Interviewer: A phenylalanine on a loop lies amid the site where this nanobody meets its target, a bacterial DUF5615 domain-containing protein.

The target is: MPIKFLADEDFPKPLVTKIRDFGFSVKTIQQKNLQGSSDKTVANLALKEKRIILTFDKDFLKNQTEKLQAVIFNFPKTPTSEIIPLMENFLTALIKVKFKKGKVLKFSKNGLEEI

The starting nanobody is: EVQLLESGGGLVQPGGSLRLSCAASGFTISKYLMSWVRQAPGKGPEWVSGIIGPDAVTYYADSVKGRFTISRDNSKNTLYLQMNSLRAEDTAVYYCAKGGFGDKDYDGNVYRGQGTLVTVSS

A model of the two together, with the target as the first chain:
């Protein structure tokens, strides 16, 4: 039941590190040797390991399965260094929202929202 | 250096209560996910509860939700677990941890103490 993540290949490494520094489990596509894999392969891994997908790709998971969970980071033209300080707010908001299976959320400067 | 010292375990009857404490040193507990993890005899570790952030946002394993309450006192750098309505299946060594439940695939340092034994038995 602990919150766990799977970072897509476009998710910046410094954000993965920050999440891990807070004590959360994050796996990356590189650690699973899945670089360049289809969206279906990534989705199946997330479901198998009960991980929330993290991505910056706004078009990722438009047609998600009824069980998959994902968060899309929407920070256009924003340096990663400006996003890092927001990660605690992201994690605490995510805990509060009681994230339902089959949902996609968006995280931006406006906080965490349902799509 | 990170040190975590659990206390407050003991023998209790089913339906009883215990309060566990964890004194932390070497870091500021309010800056990290802090967790309770337990390990029953002959079983692997099980994450129980966590607390994070300045607003003390808490969350729980389904098996303990509604019965256990995690809290902290930042001025004493101390984590607590109030355990109510105890059941035989809650019998375990309870560990305070900096971070969450360990995962072979992530590089986080999960520090935990030596643990405190809770025995729930008639």
């Amino acid at each position: 039941m602990p919150i766990k993540f799977l970072a897509d290949e476009d998710f910046p490494k410094p954000l993965v590190t920050k999440i891990r520094d807070f004590g959360f489990s994050v796996k990356t596509i590189q650690q699973k040797n899945l670089q360049g894999s289809s969206d279906k392969t990534v989705a199946n891994l997330a479901l198998k390991e009960k991980r929330i997908i993290l991505t910056f790709d706004k078009d990722f998971l438009k047609n998600q399965t009824e069980k998959l969970q994902a968060v899309i980071f929407n920070f256009p033209k924003t340096p990663t260094s400006e996003i890092i300080p927001l990660m605690e707010n992201f994690l605490t908001a995510l805990i509060k929202v009681k994230f339902k299976k089959g949902k996609v959320l968006k995280f931006s400067k406006n906080g965490l929202e349902e799509i | 250096e990170v040190q975590l010292l659990e206390s407050g375990g003991g023998l209790v009857q089913p339906g009883g209560s215990l309060r566990l404490s964890c004194a932390a040193s070497g870091f500021t507990i309010s800056k990290y996910l802090m967790s309770w993890v337990r390990q029953a005899p002959g079983k692997g570790p099980e994450w129980v509860s966590g607390i994070i952030g300045p607003d003390a946002v808490t969350y729980y394993a389904d098996s303990v939700k509604g019965r256990f309450t995690i809290s902290r006192d930042n001025s004493k750098n101390t984590l607590y677990l109030q355990m109510n309505s105890l059941r035989a299946e809650d019998t375990a060594v309870y560990y305070c941890a900096k971070g969450g439940f360990g995962d072979k695939d992530y590089d986080g340092n999960v520090y935990r103490g030596q643990g405190t034994l809770v025995t729930v038995s008639s």

How do they fit together?

Designer: That target residue, F24, forms a hydrophobic patch with F22, I3 and I95, bordered by charged side chains. All structures and binding effects here are computed predictions, not measurements. Numbering is sequential along each chain, without an antibody scheme.

Interviewer: The nanobody's V57, in CDR2, rests against target T92, I95 and K96. What does V57D do?

Designer: It is predicted to impair binding. No reliable pose emerges, but a charge probably suits this largely nonpolar spot badly.

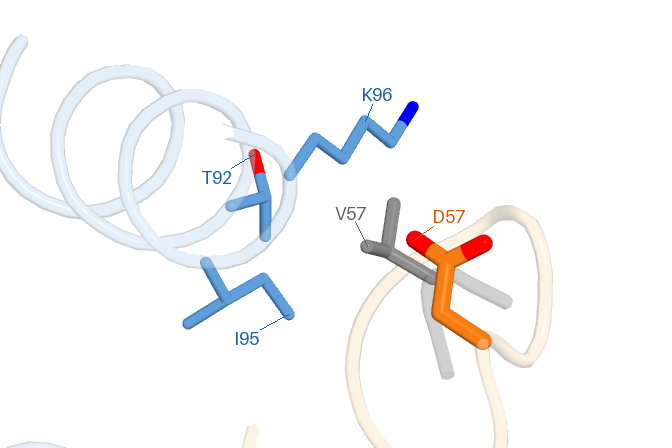
V57D near target T92, I95 and K96, with the old side chain gray, the new one orange and target residues blue. Here and below, any dashes link polar atoms that lie close in one sampled model; some don't hold up in repeat predictions, and the text doesn't count them.

Interviewer: What about Y32H with G100Q? Y32 in CDR1 grazes target D21 and F22, while G100 in CDR3 shares a backbone hydrogen bond with target G23.

Designer: This mutant is a better predicted binder and becomes the baseline for further swaps. H32 hydrogen-bonds to the target backbone at D21. Q100 keeps the G23 bond, touches target P2 and bonds to the backbone of I3. Either swap could be responsible.

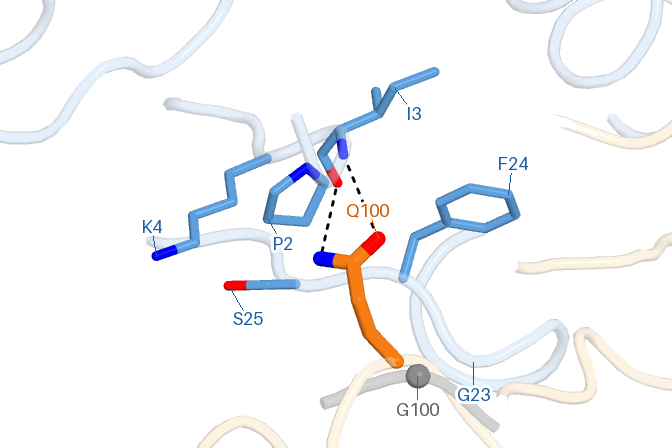
G100Q with target P2, I3 and G23.

Interviewer: And L33N with Y59K? L33 in CDR1 bonds backbone to backbone with target F22 and covers G23 and F24. Y59 in CDR2 lies against target I3 and I95.

Designer: The pair is predicted to impair binding greatly. N33 adds a hydrogen bond to G23, but K59 loses I3 and only brushes I95. Polar groups likely replace this hydrophobic cover poorly.

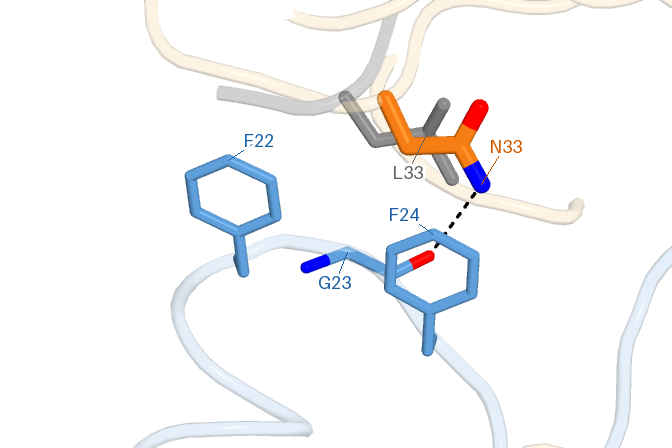
L33N beside target F22, G23 and F24.

Interviewer: K104D reverses a CDR3 charge that has no lasting target contact. What happens?

Designer: Predicted binding is essentially unchanged, and K104 stays. Aspartate finds no steady partner either.

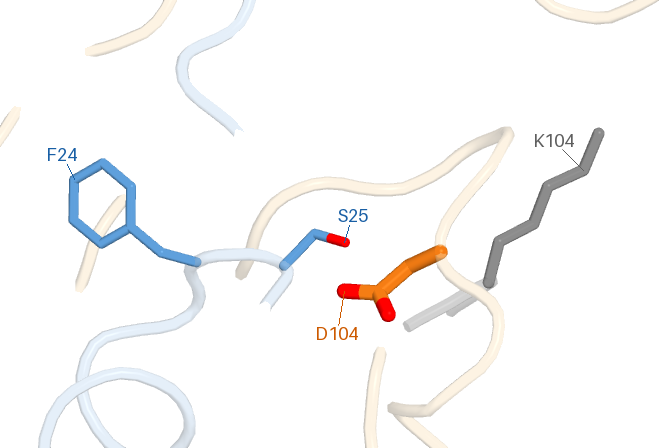
K104D with target F24 and S25.

Interviewer: How does V57E fare, replacing the valine against target T92, I95 and K96?

Designer: It is a poorer predicted binder. E57 keeps only I95, and nanobody Y59 loses its packing, although other residues gain contacts. As with aspartate, an acid seems unwelcome despite the nearby lysine.

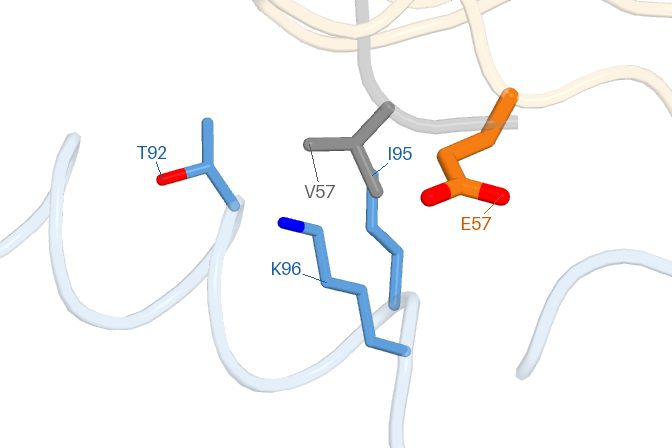
V57E beside target T92, I95 and K96.

Interviewer: Y59V removes the ring lying on target I3 and I95. What follows?

Designer: The swap is predicted to impair binding. Valine touches I95 but apparently lacks the reach for I3.

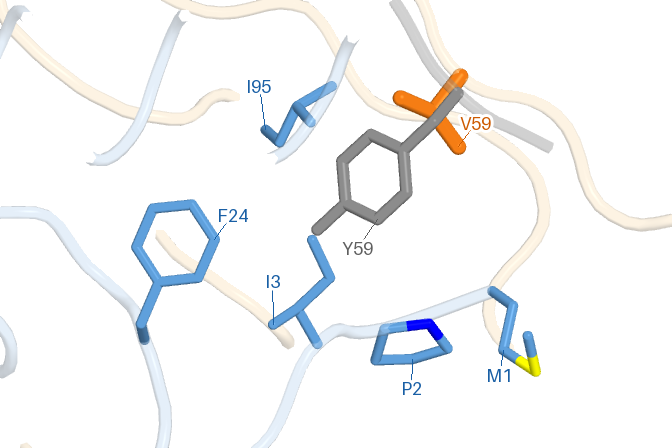
Y59V with target I3 and I95.

Interviewer: Take P54K with V110D. P54 in CDR2 skims target E88, and V110 in CDR3 has no steady contact.

Designer: Together they are predicted to improve binding, and both join the baseline. K54 makes a salt bridge and a backbone hydrogen bond with E88, while D110 finds no lasting partner. That points to K54, though neither swap is tested alone.

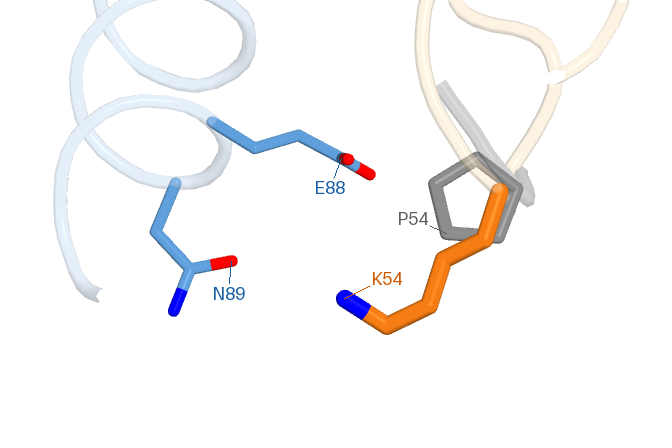
P54K near target E88 and N89.

Interviewer: What of I52N with D105N? I52 in CDR2 contacts target F22 and F24, and D105 in CDR3 forms a salt bridge with target K27.

Designer: This is a far poorer predicted binder, with no dependable pose. Losing hydrophobic packing, the charge pair or both could explain it.

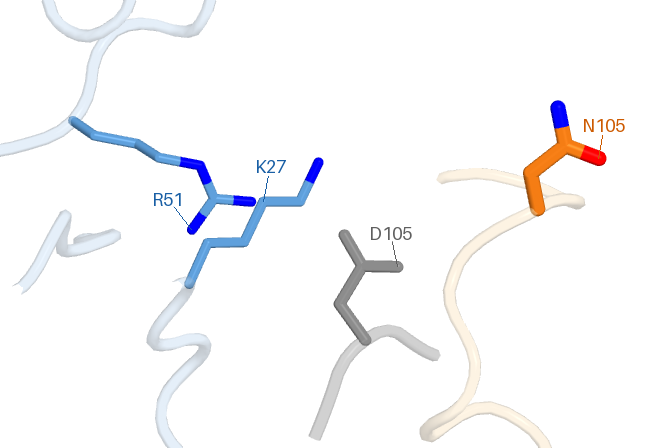
D105N, laid onto the earlier design's pose, near target K27 and R51.

Interviewer: Suppose V57Q and Y59M come together, where valine meets target T92, I95 and K96, and tyrosine meets I3 and I95?

Designer: They are predicted to impair binding severely. Q57 retains only K96, and M59 only I95. New polar contacts elsewhere, including a salt bridge from nanobody D55 to target K96, apparently cannot make up for the lost packing.

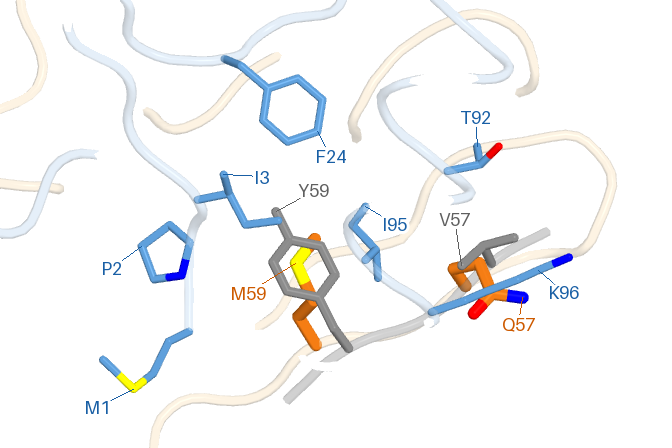
Y59M and V57Q with target I3, T92, I95 and K96.

Interviewer: L33W enlarges the leucine that bonds to target F22 and covers G23 and F24. How does it do?

Designer: It makes a much poorer predicted binder. The pose is uncertain, so crowding by tryptophan is only a guess.

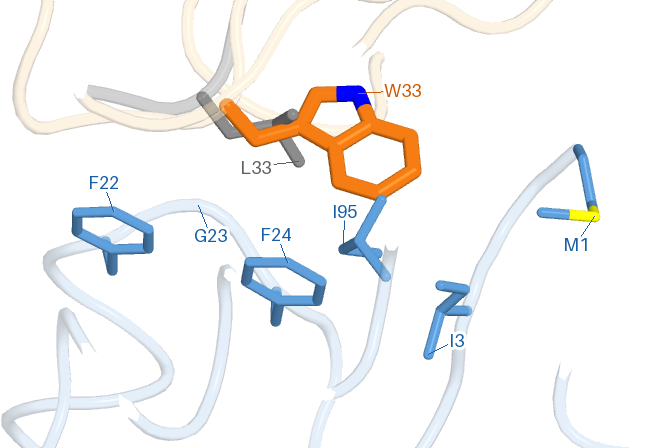
L33W among target F22, G23 and F24.

Interviewer: And K31V with Q100V? K31 in CDR1 grazes target F22, while Q100 touches target P2 and bonds to I3 and G23.

Designer: That combination is predicted to impair binding. V31 still grazes F22, and V100 keeps P2 but loses both hydrogen bonds, which seems the likelier cause.

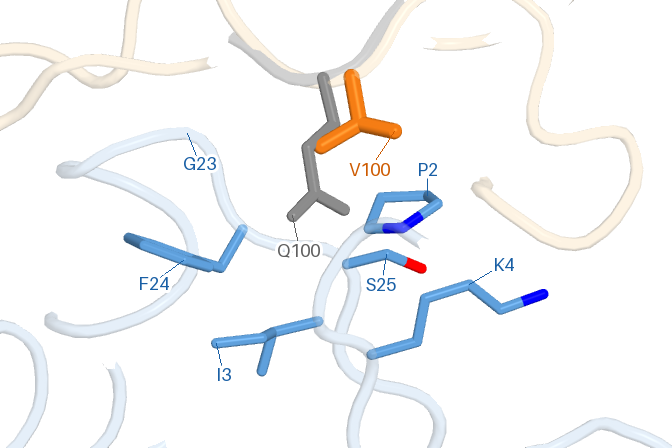
Q100V near target P2, I3 and G23.

Interviewer: Consider G53R with D105E. G53 in CDR2 lightly touches target E88 and T92, and D105 pairs with target K27.

Designer: The mutant is a far poorer predicted binder. R53 gains a salt bridge to E88, but E105 has no steady contact. The cost may lie in losing K27, or in replacing a flexible glycine.

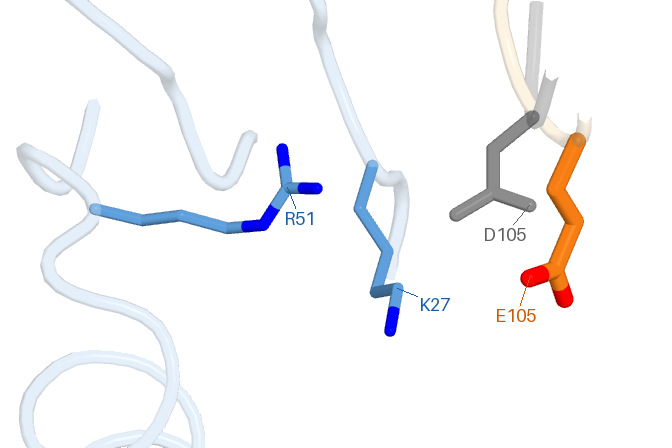
D105E with target K27 and R51.

Interviewer: What about Y59I with Q100M? The tyrosine spans target I3 and I95, and the glutamine engages target P2, I3 and G23.

Designer: These swaps are predicted to impair binding sharply. I59 keeps only I95. M100 holds P2 and G23 and adds target F24, but loses the hydrogen bond to I3. Both positions release I3, which may outweigh a new salt bridge from nanobody D107 to target R20.

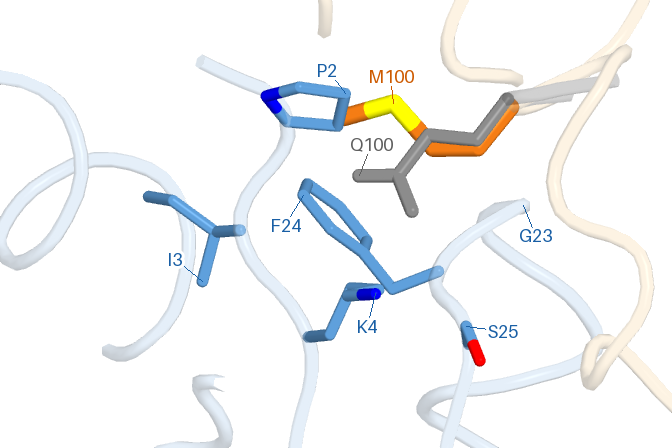
Q100M beside target P2, I3, G23 and F24.

Interviewer: And if Y59I, at that same contact, accompanies Y106D? Y106 in CDR3 brushes target R20, F24 and V26.

Designer: The result is a poorer predicted binder than the baseline. D106 hydrogen-bonds to target S25 and the V26 backbone and touches K27, but I59 again misses I3, plausibly the larger effect.

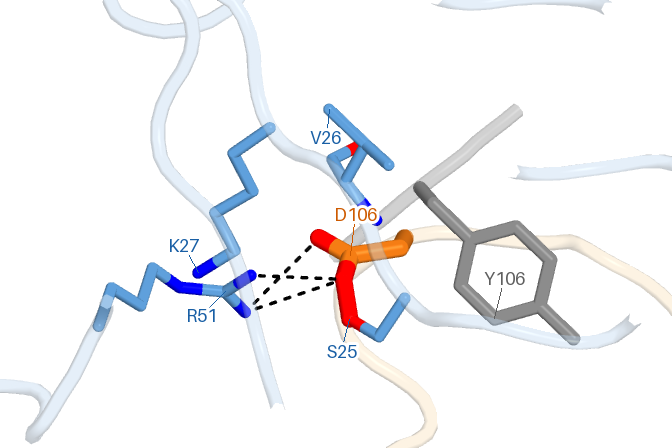
Y106D near target S25, V26 and K27, with the old binder laid onto the new pose.

Interviewer: K104 still lacks a steady partner. What does K104D do on this baseline?

Designer: Predicted binding stays level, so the baseline stands. D104 makes no lasting contact, suggesting that charge matters little here.

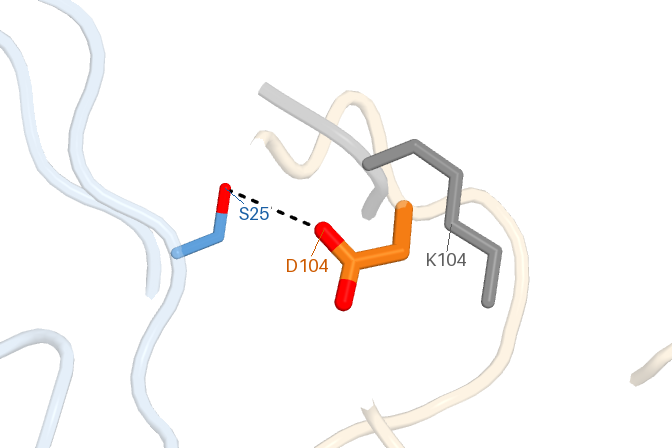
K104D near target S25, with the old binder laid onto the new pose.

Interviewer: How about L33Y with Y59L, changing the leucine on target F22, G23 and F24 and the tyrosine on target I3 and I95?

Designer: The pair is predicted to impair binding heavily. Y33 keeps F22 and F24 but loses G23, and L59 reaches only I95. Despite contacts gained elsewhere, either shape may fit badly.

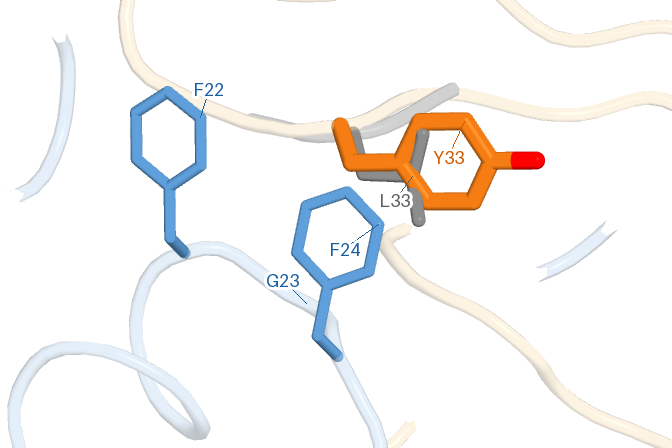
L33Y with target F22, G23 and F24.

Interviewer: I52F puts a ring where isoleucine meets target F22 and F24. What is the result?

Designer: It is a better predicted binder and becomes the baseline. F52 keeps both phenylalanines and also reaches target E88, L91 and I95, probably filling the space between loop and helix.

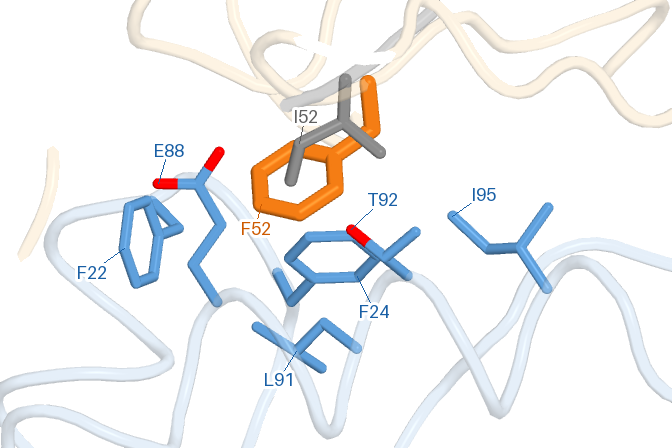
I52F among target F22, F24, E88, L91 and I95.

Interviewer: Which design comes out best overall?

Designer: The one carrying Y32H, I52F, P54K, G100Q and V110D. It is a far better predicted binder than the start, with a confidently modelled interface.

Its sequence is: EVQLLESGGGLVQPGGSLRLSCAASGFTISKHLMSWVRQAPGKGPEWVSGIFGKDAVTYYADSVKGRFTISRDNSKNTLYLQMNSLRAEDTAVYYCAKGQFGDKDYDGNDYRGQGTLVTVSS

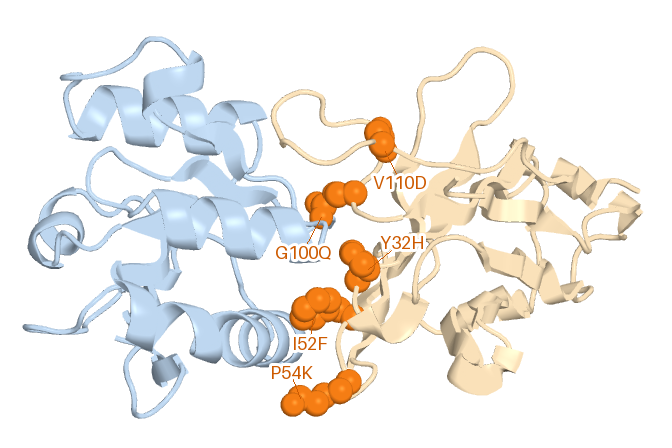
The final complex, with the target pale blue, the binder pale orange and side chains that differ from the start as orange spheres.

Interviewer: What does this target want from a binder?

Designer: The predictions favor well-fitted cover over its hydrophobic patch: phenylalanine at nanobody position 52, leucine at 33, valine at 57, and tyrosine at 59 to span target I3 and I95. Framework W47, never varied, covers target M1 and P2.

Around that patch they favor polar partners: Q100 for the target backbone at I3 and G23, K54 for target E88 and D105 for target K27. Those preferences rest on paired swaps, and K54 keeps only its backbone hydrogen bond in the final model. Nanobody D103, also never varied, pairs with target R51.

They disfavor acids at 57, tryptophan at 33 and losing the ring at 59. In these predictions, mutants that gain polar contacts while giving up that central packing still come out behind.